A binder for this site has to pack against a surface crowded with charge. The target, a plasmid stabilization system protein from Deinococci, offers helices and a strand where arginines and acidic residues surround a few nonpolar side chains.

Target sequence: MTFEVVFTREADADLEAITDTRTRAAIIRKASELETEPMAKGKPLSGSLKDYRSLRAAGQRYRTIYQVGVLEGRVTVVVIGIRQEDDKRDVYGVAGKR

Starting minibinder, 76 residues: QELEDALERAEKMMLIFLELFLLFREEAETGEDGEDDEDGMTKKEARNQAALAERRFERYFEEYLALREEEEEEEQ

The binder meets the site with two helices and the loop between them. Every structure and outcome here is computed, and no binding has been measured. Each round makes one mutation in the running best binder.

## Round 1: position 56

We change arginine 56 to tyrosine in the second helix, where arginine packs on target Phe7 and hydrogen-bonds to the backbone of target Val5. The swap is predicted to give a stronger binder. Tyrosine keeps both interactions, and its ring probably suits the neighboring phenylalanine better than a flexible, charged chain. It joins the running best.

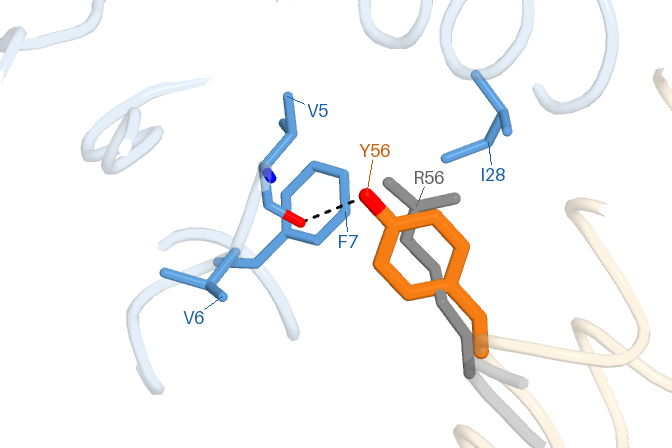
Arginine 56 to tyrosine near target Val5 and Phe7, with the old side chain gray, the new one orange and target residues blue. In every panel, a dashed line is a polar contact in that particular model; the text follows the consensus of the predictions, so the two can differ.

## Round 2: position 45

Glutamate 45 to glutamine alters a second-helix residue that forms a salt bridge with target Arg29. As a result, predicted affinity decreases. Glutamine finds no lasting contact, which suggests that the charge matters. Glu45 stays.

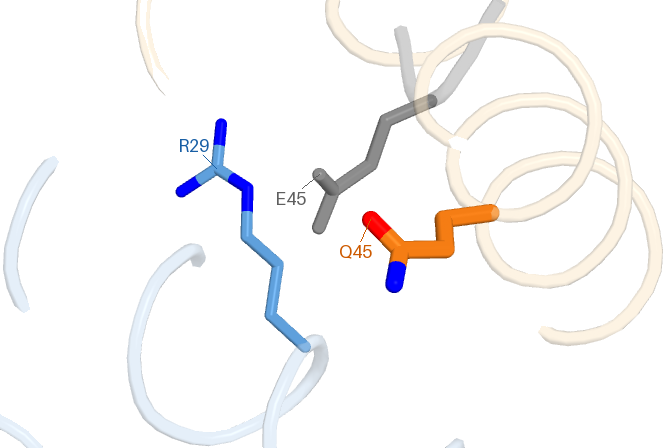
Glutamate 45 to glutamine, with target Arg29.

## Round 3: position 16

Consider isoleucine 16 to methionine, in the first helix, where isoleucine rests against target Glu16 and Arg24. This tends to worsen modelled binding. Methionine trades target Glu16 for Leu15, and binder Lys12 loses its salt bridge. The compact, branched isoleucine probably fits better, and we keep it.

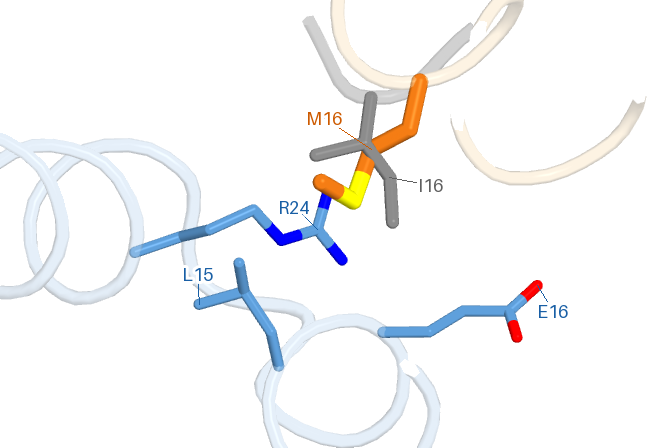
Isoleucine 16 to methionine, with target Leu15, Glu16 and Arg24.

## Round 4: position 23

Leucine 23 to glutamine replaces a first-helix residue that only grazes target Thr21. The swap is expected to leave a much weaker binder, and no reliable complex emerges. So slight a contact does not explain the loss, though a flexible amide may be too polar here. Leucine stays.

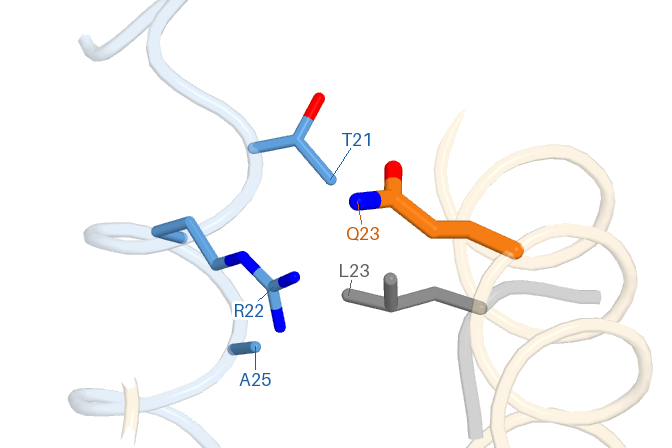
Leucine 23 to glutamine, with target Thr21, Arg22 and Ala25.

## Round 5: position 9

Arginine 9 to glutamate reverses a first-helix charge that lies against target Asp12 and close to the target's own Arg9. Predicted affinity falls sharply, leaving the binder's placement uncertain. Any relief of repulsion between arginines is probably outweighed by putting an acid near target Asp12 and Glu16. We keep arginine.

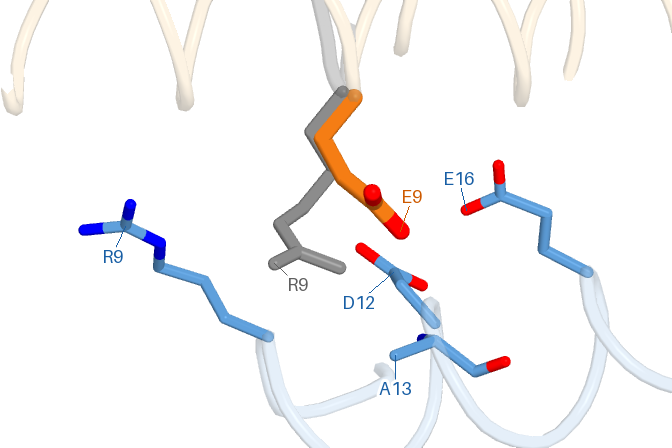
Arginine 9 to glutamate, with target Arg9, Asp12, Ala13 and Glu16.

## Round 6: position 20

Take leucine 20 to glutamate, at a first-helix position that packs on target Thr21 and Ala25. Modelled binding changes little. Glutamate still touches target Ala25 and pairs with target Arg24, perhaps offsetting contacts lost by binder Phe17 and Glu45. A tie leaves the running best unchanged.

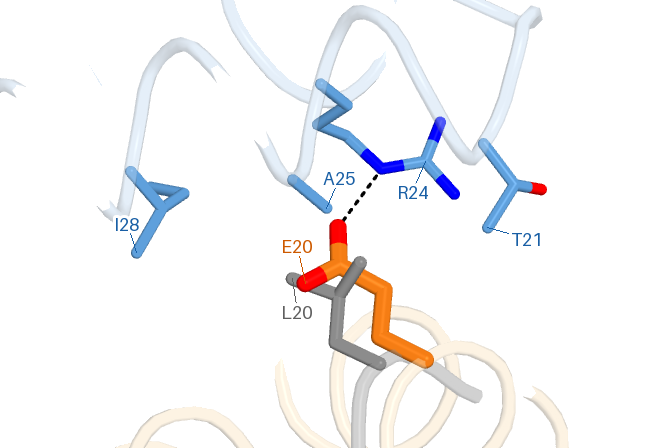
Leucine 20 to glutamate, with target Thr21, Arg24, Ala25 and Ile28.

## Round 7: position 17

Phenylalanine 17 to serine changes a first-helix residue lying against target Leu15 and Ile28. The swap is predicted to weaken the binder greatly, and no convincing bound arrangement appears. Small, polar serine presumably cannot cover this hydrophobic patch, so phenylalanine stays.

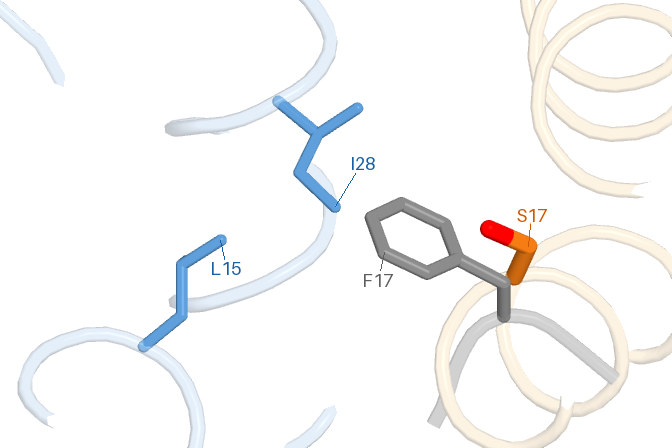
Phenylalanine 17 to serine, with target Leu15 and Ile28.

## Round 8: position 23

Leucine 23 to tyrosine revisits the residue that brushes target Thr21. With this mutation, predicted affinity increases. Tyrosine packs on target Thr21, Arg22 and Ala25. Together with the glutamine result, this suggests that the position favors a broad, mostly nonpolar surface. Tyr23 is carried forward.

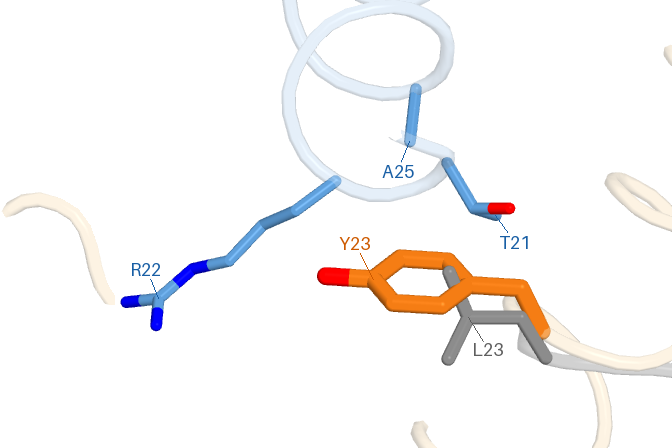
Leucine 23 to tyrosine, with target Thr21, Arg22 and Ala25.

## Round 9: position 45

Consider glutamate 45 to arginine, which reverses the charge paired with target Arg29. Modelled binding becomes far worse. The new arginine pairs with target Glu33 and binder Glu27 takes up target Arg29, while binder Arg9 loses a salt bridge to target Glu16. Both replacements at 45 suggest that an acid belongs here, and Glu45 remains.

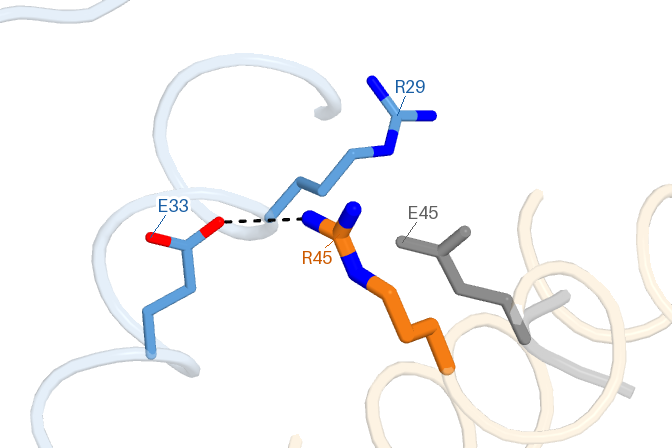
Glutamate 45 to arginine, with target Arg29 and Glu33.

## Round 10: position 16

Isoleucine 16 to glutamate puts a charge where the binder packs on target Glu16 and Arg24. We get a much weaker predicted binder with no dependable placement. Although target Arg24 is a possible partner, the acid probably sacrifices nonpolar packing and repels target Glu16. Isoleucine stays.

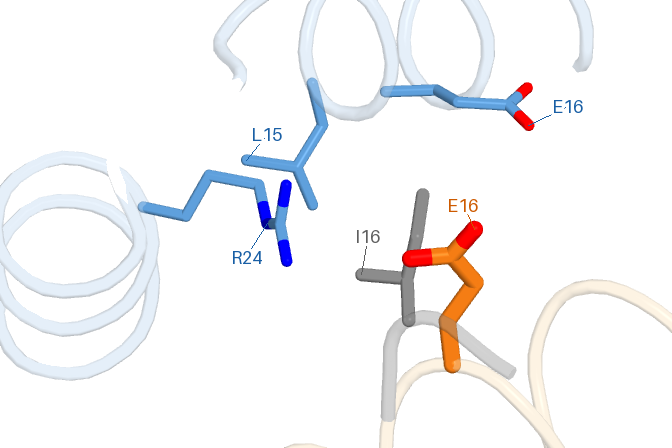
Isoleucine 16 to glutamate, with target Leu15, Glu16 and Arg24.

## Round 11: position 12

Lysine 12 to histidine alters a first-helix residue that packs on target Glu16 and forms a salt bridge with it. Predicted affinity holds. Histidine keeps the packing and makes a hydrogen bond, apparently an adequate substitute. Lys12 remains.

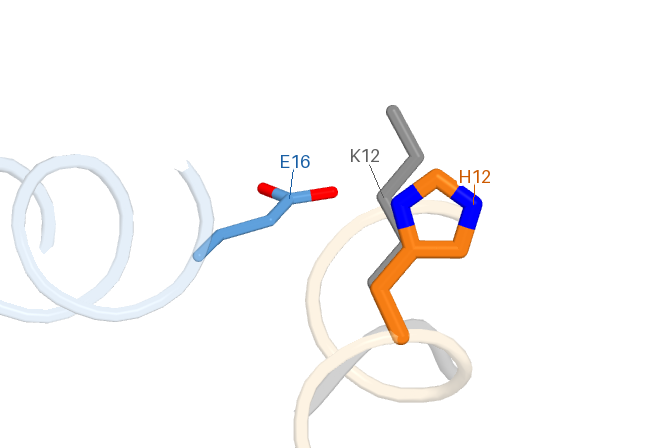
Lysine 12 to histidine, with target Glu16.

## Round 12: position 39

Consider aspartate 39 to proline, in the loop, where aspartate scarcely reaches target Arg29. This tends to leave modelled binding alone. Proline makes no steady contact, and there is probably little to lose. We keep aspartate.

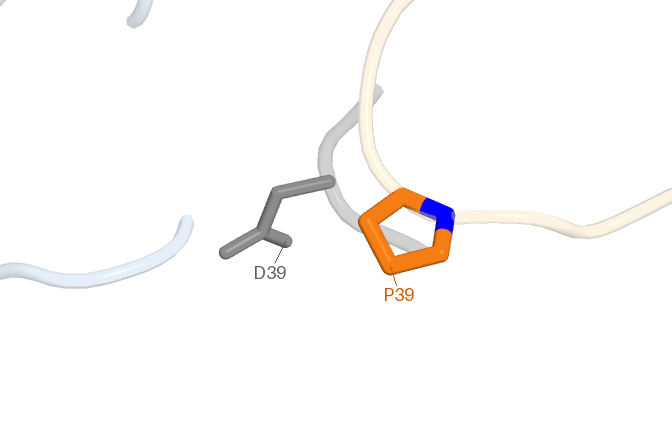
Aspartate 39 to proline, with no target residue near enough to draw.

## Round 13: position 39

Aspartate 39 to glutamate lengthens the same acid at the fringe of target Arg29. The swap is expected to give about as good a binder. Glutamate only skims target Arg22 and Arg29, seemingly too lightly to matter, and is not kept.

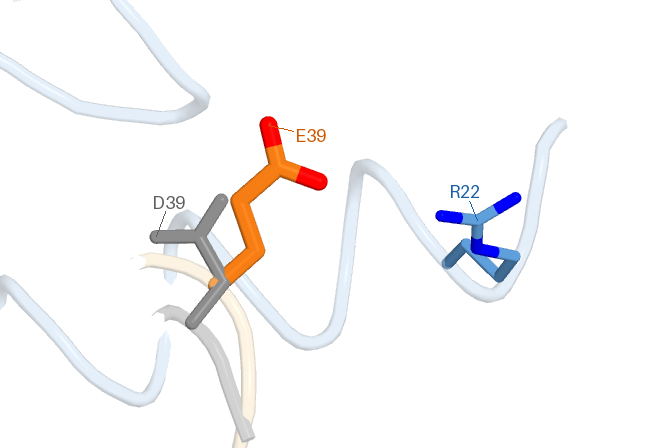
Aspartate 39 to glutamate, with target Arg22.

## Round 14: position 39

Aspartate 39 to serine removes that charge near target Arg29. Computed affinity is essentially unchanged. Serine hydrogen-bonds to target Arg29 through its backbone, so side-chain identity seems unimportant here. Asp39 stays.

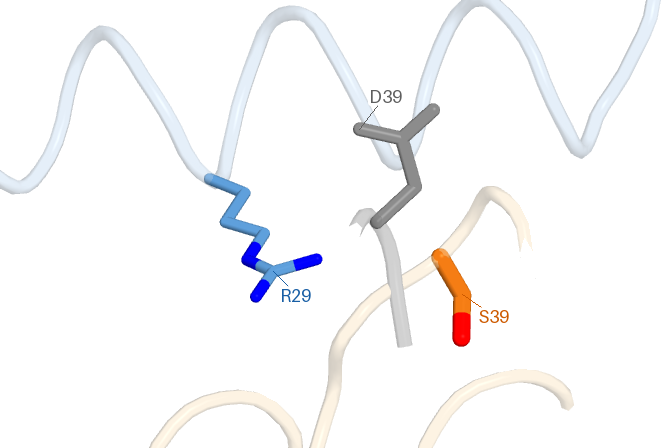
Aspartate 39 to serine, with target Arg29.

## Round 15: position 49

Take glutamine 49 to leucine in the second helix, where glutamine packs on target Arg29 and hydrogen-bonds to target Ser32. Modelled binding improves. Leucine gives up the hydrogen bond but keeps the packing. An arginine's stem is hydrocarbon, and leucine probably covers it at a lower cost in shed water than an amide does. Leu49 enters the running best.

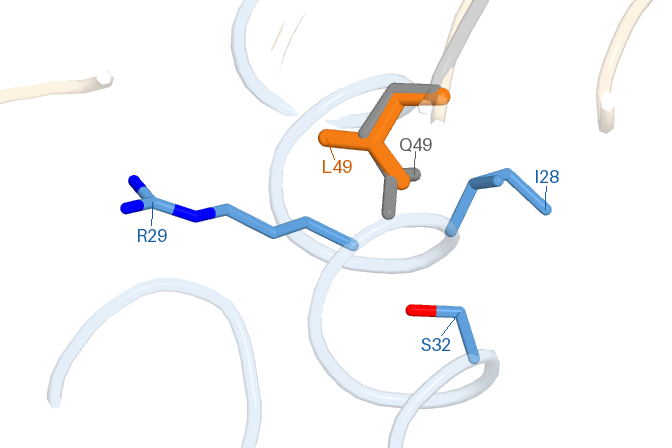
Glutamine 49 to leucine, with target Ile28, Arg29 and Ser32.

## Round 16: position 42

Threonine 42 to proline changes a loop residue with no persistent target contact. The swap leaves an equally good predicted binder. Proline just brushes target Arg29, and the loop apparently tolerates its rigidity. We keep threonine.

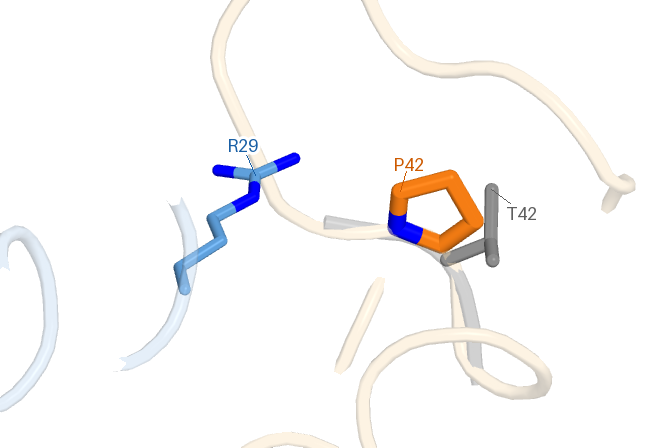
Threonine 42 to proline, with target Arg29.

## Round 17: position 19

Glutamate 19 to arginine replaces a first-helix residue that packs on and hydrogen-bonds to target Thr21 and pairs with target Arg24. Predicted affinity holds. Arginine keeps the packing but sits near the like charge of target Arg24. The contacts do not explain this tolerance, though water may screen the charges. Glu19 stays.

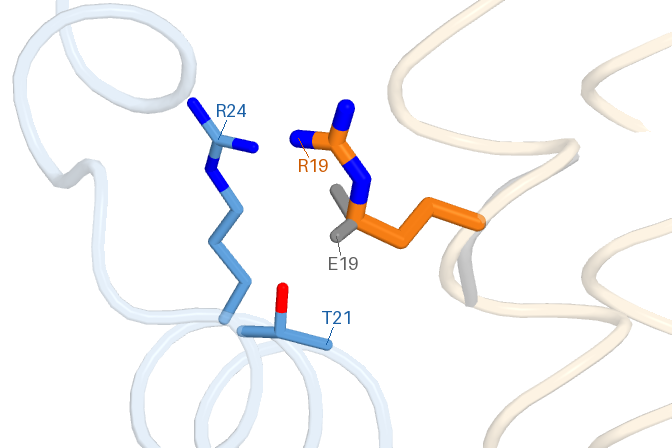
Glutamate 19 to arginine, with target Thr21 and Arg24.

## Round 18: position 12

Consider lysine 12 to valine, which removes the charge facing target Glu16. Modelled binding hardly moves. Valine, like histidine, still packs on that glutamate, so the salt bridge appears dispensable. Lysine is retained.

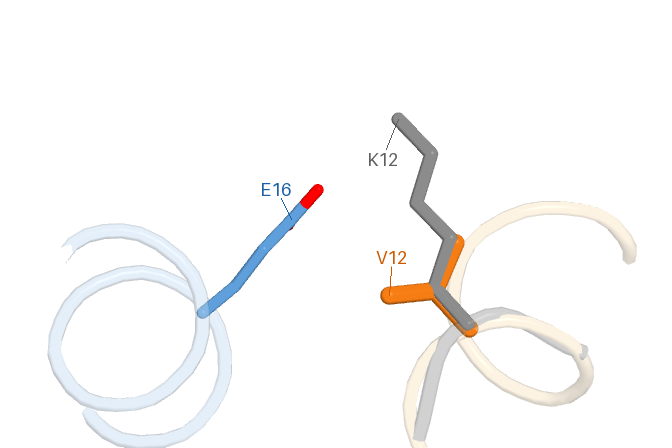
Lysine 12 to valine, with target Glu16.

## Round 19: position 19

Glutamate 19 to glutamine neutralizes the partner of target Thr21 and Arg24. The swap is predicted to give a comparable binder. Glutamine hydrogen-bonds to target Arg24 and leaves Thr21. Since acidic, basic and neutral residues perform alike, charge probably matters little here. Glutamate remains.

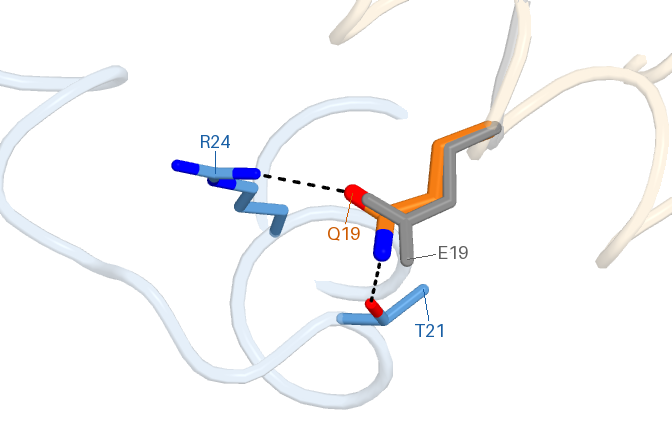
Glutamate 19 to glutamine, with target Thr21 and Arg24.

## What this target wants

The best design carries arginine 56 to tyrosine, leucine 23 to tyrosine and glutamine 49 to leucine. It is predicted to bind far better than the start, with a confidently modelled interface.

Final sequence: QELEDALERAEKMMLIFLELFLYFREEAETGEDGEDDEDGMTKKEARNLAALAERYFERYFEEYLALREEEEEEEQ

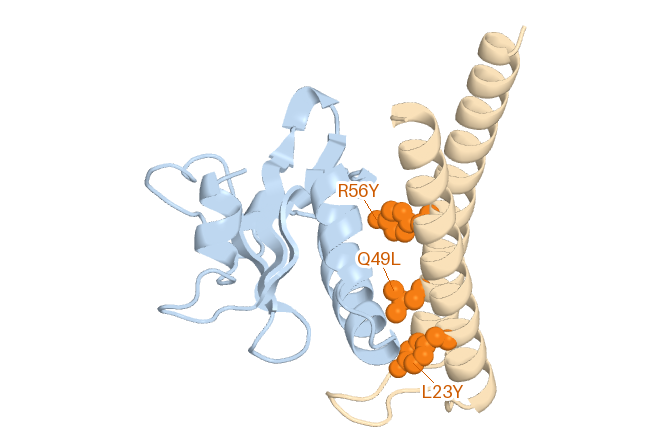
The final complex, with the target pale blue, the binder pale orange and the changed side chains as orange spheres.

The predictions favor nonpolar packing, even against the stems of charged residues. On the binder's first helix, that means branched Ile16 against target Glu16 and Arg24, bulky Phe17 on target Leu15 and Ile28, and aromatic Tyr23 across target Thr21, Arg22 and Ala25. On the second, it means Leu49 on target Arg29 and Tyr56 beside target Phe7, with a hydrogen bond to the strand's backbone.

They also favor a positive charge at binder position 9, near target Asp12 and Glu16, and a negative one at 45, facing target Arg29. Binder positions 12, 19, 20, 39 and 42 tolerate the substitutions tried. The changes predicted to be most worth avoiding are reversing either favored charge or placing an acid at 16, serine at 17 or glutamine at 23.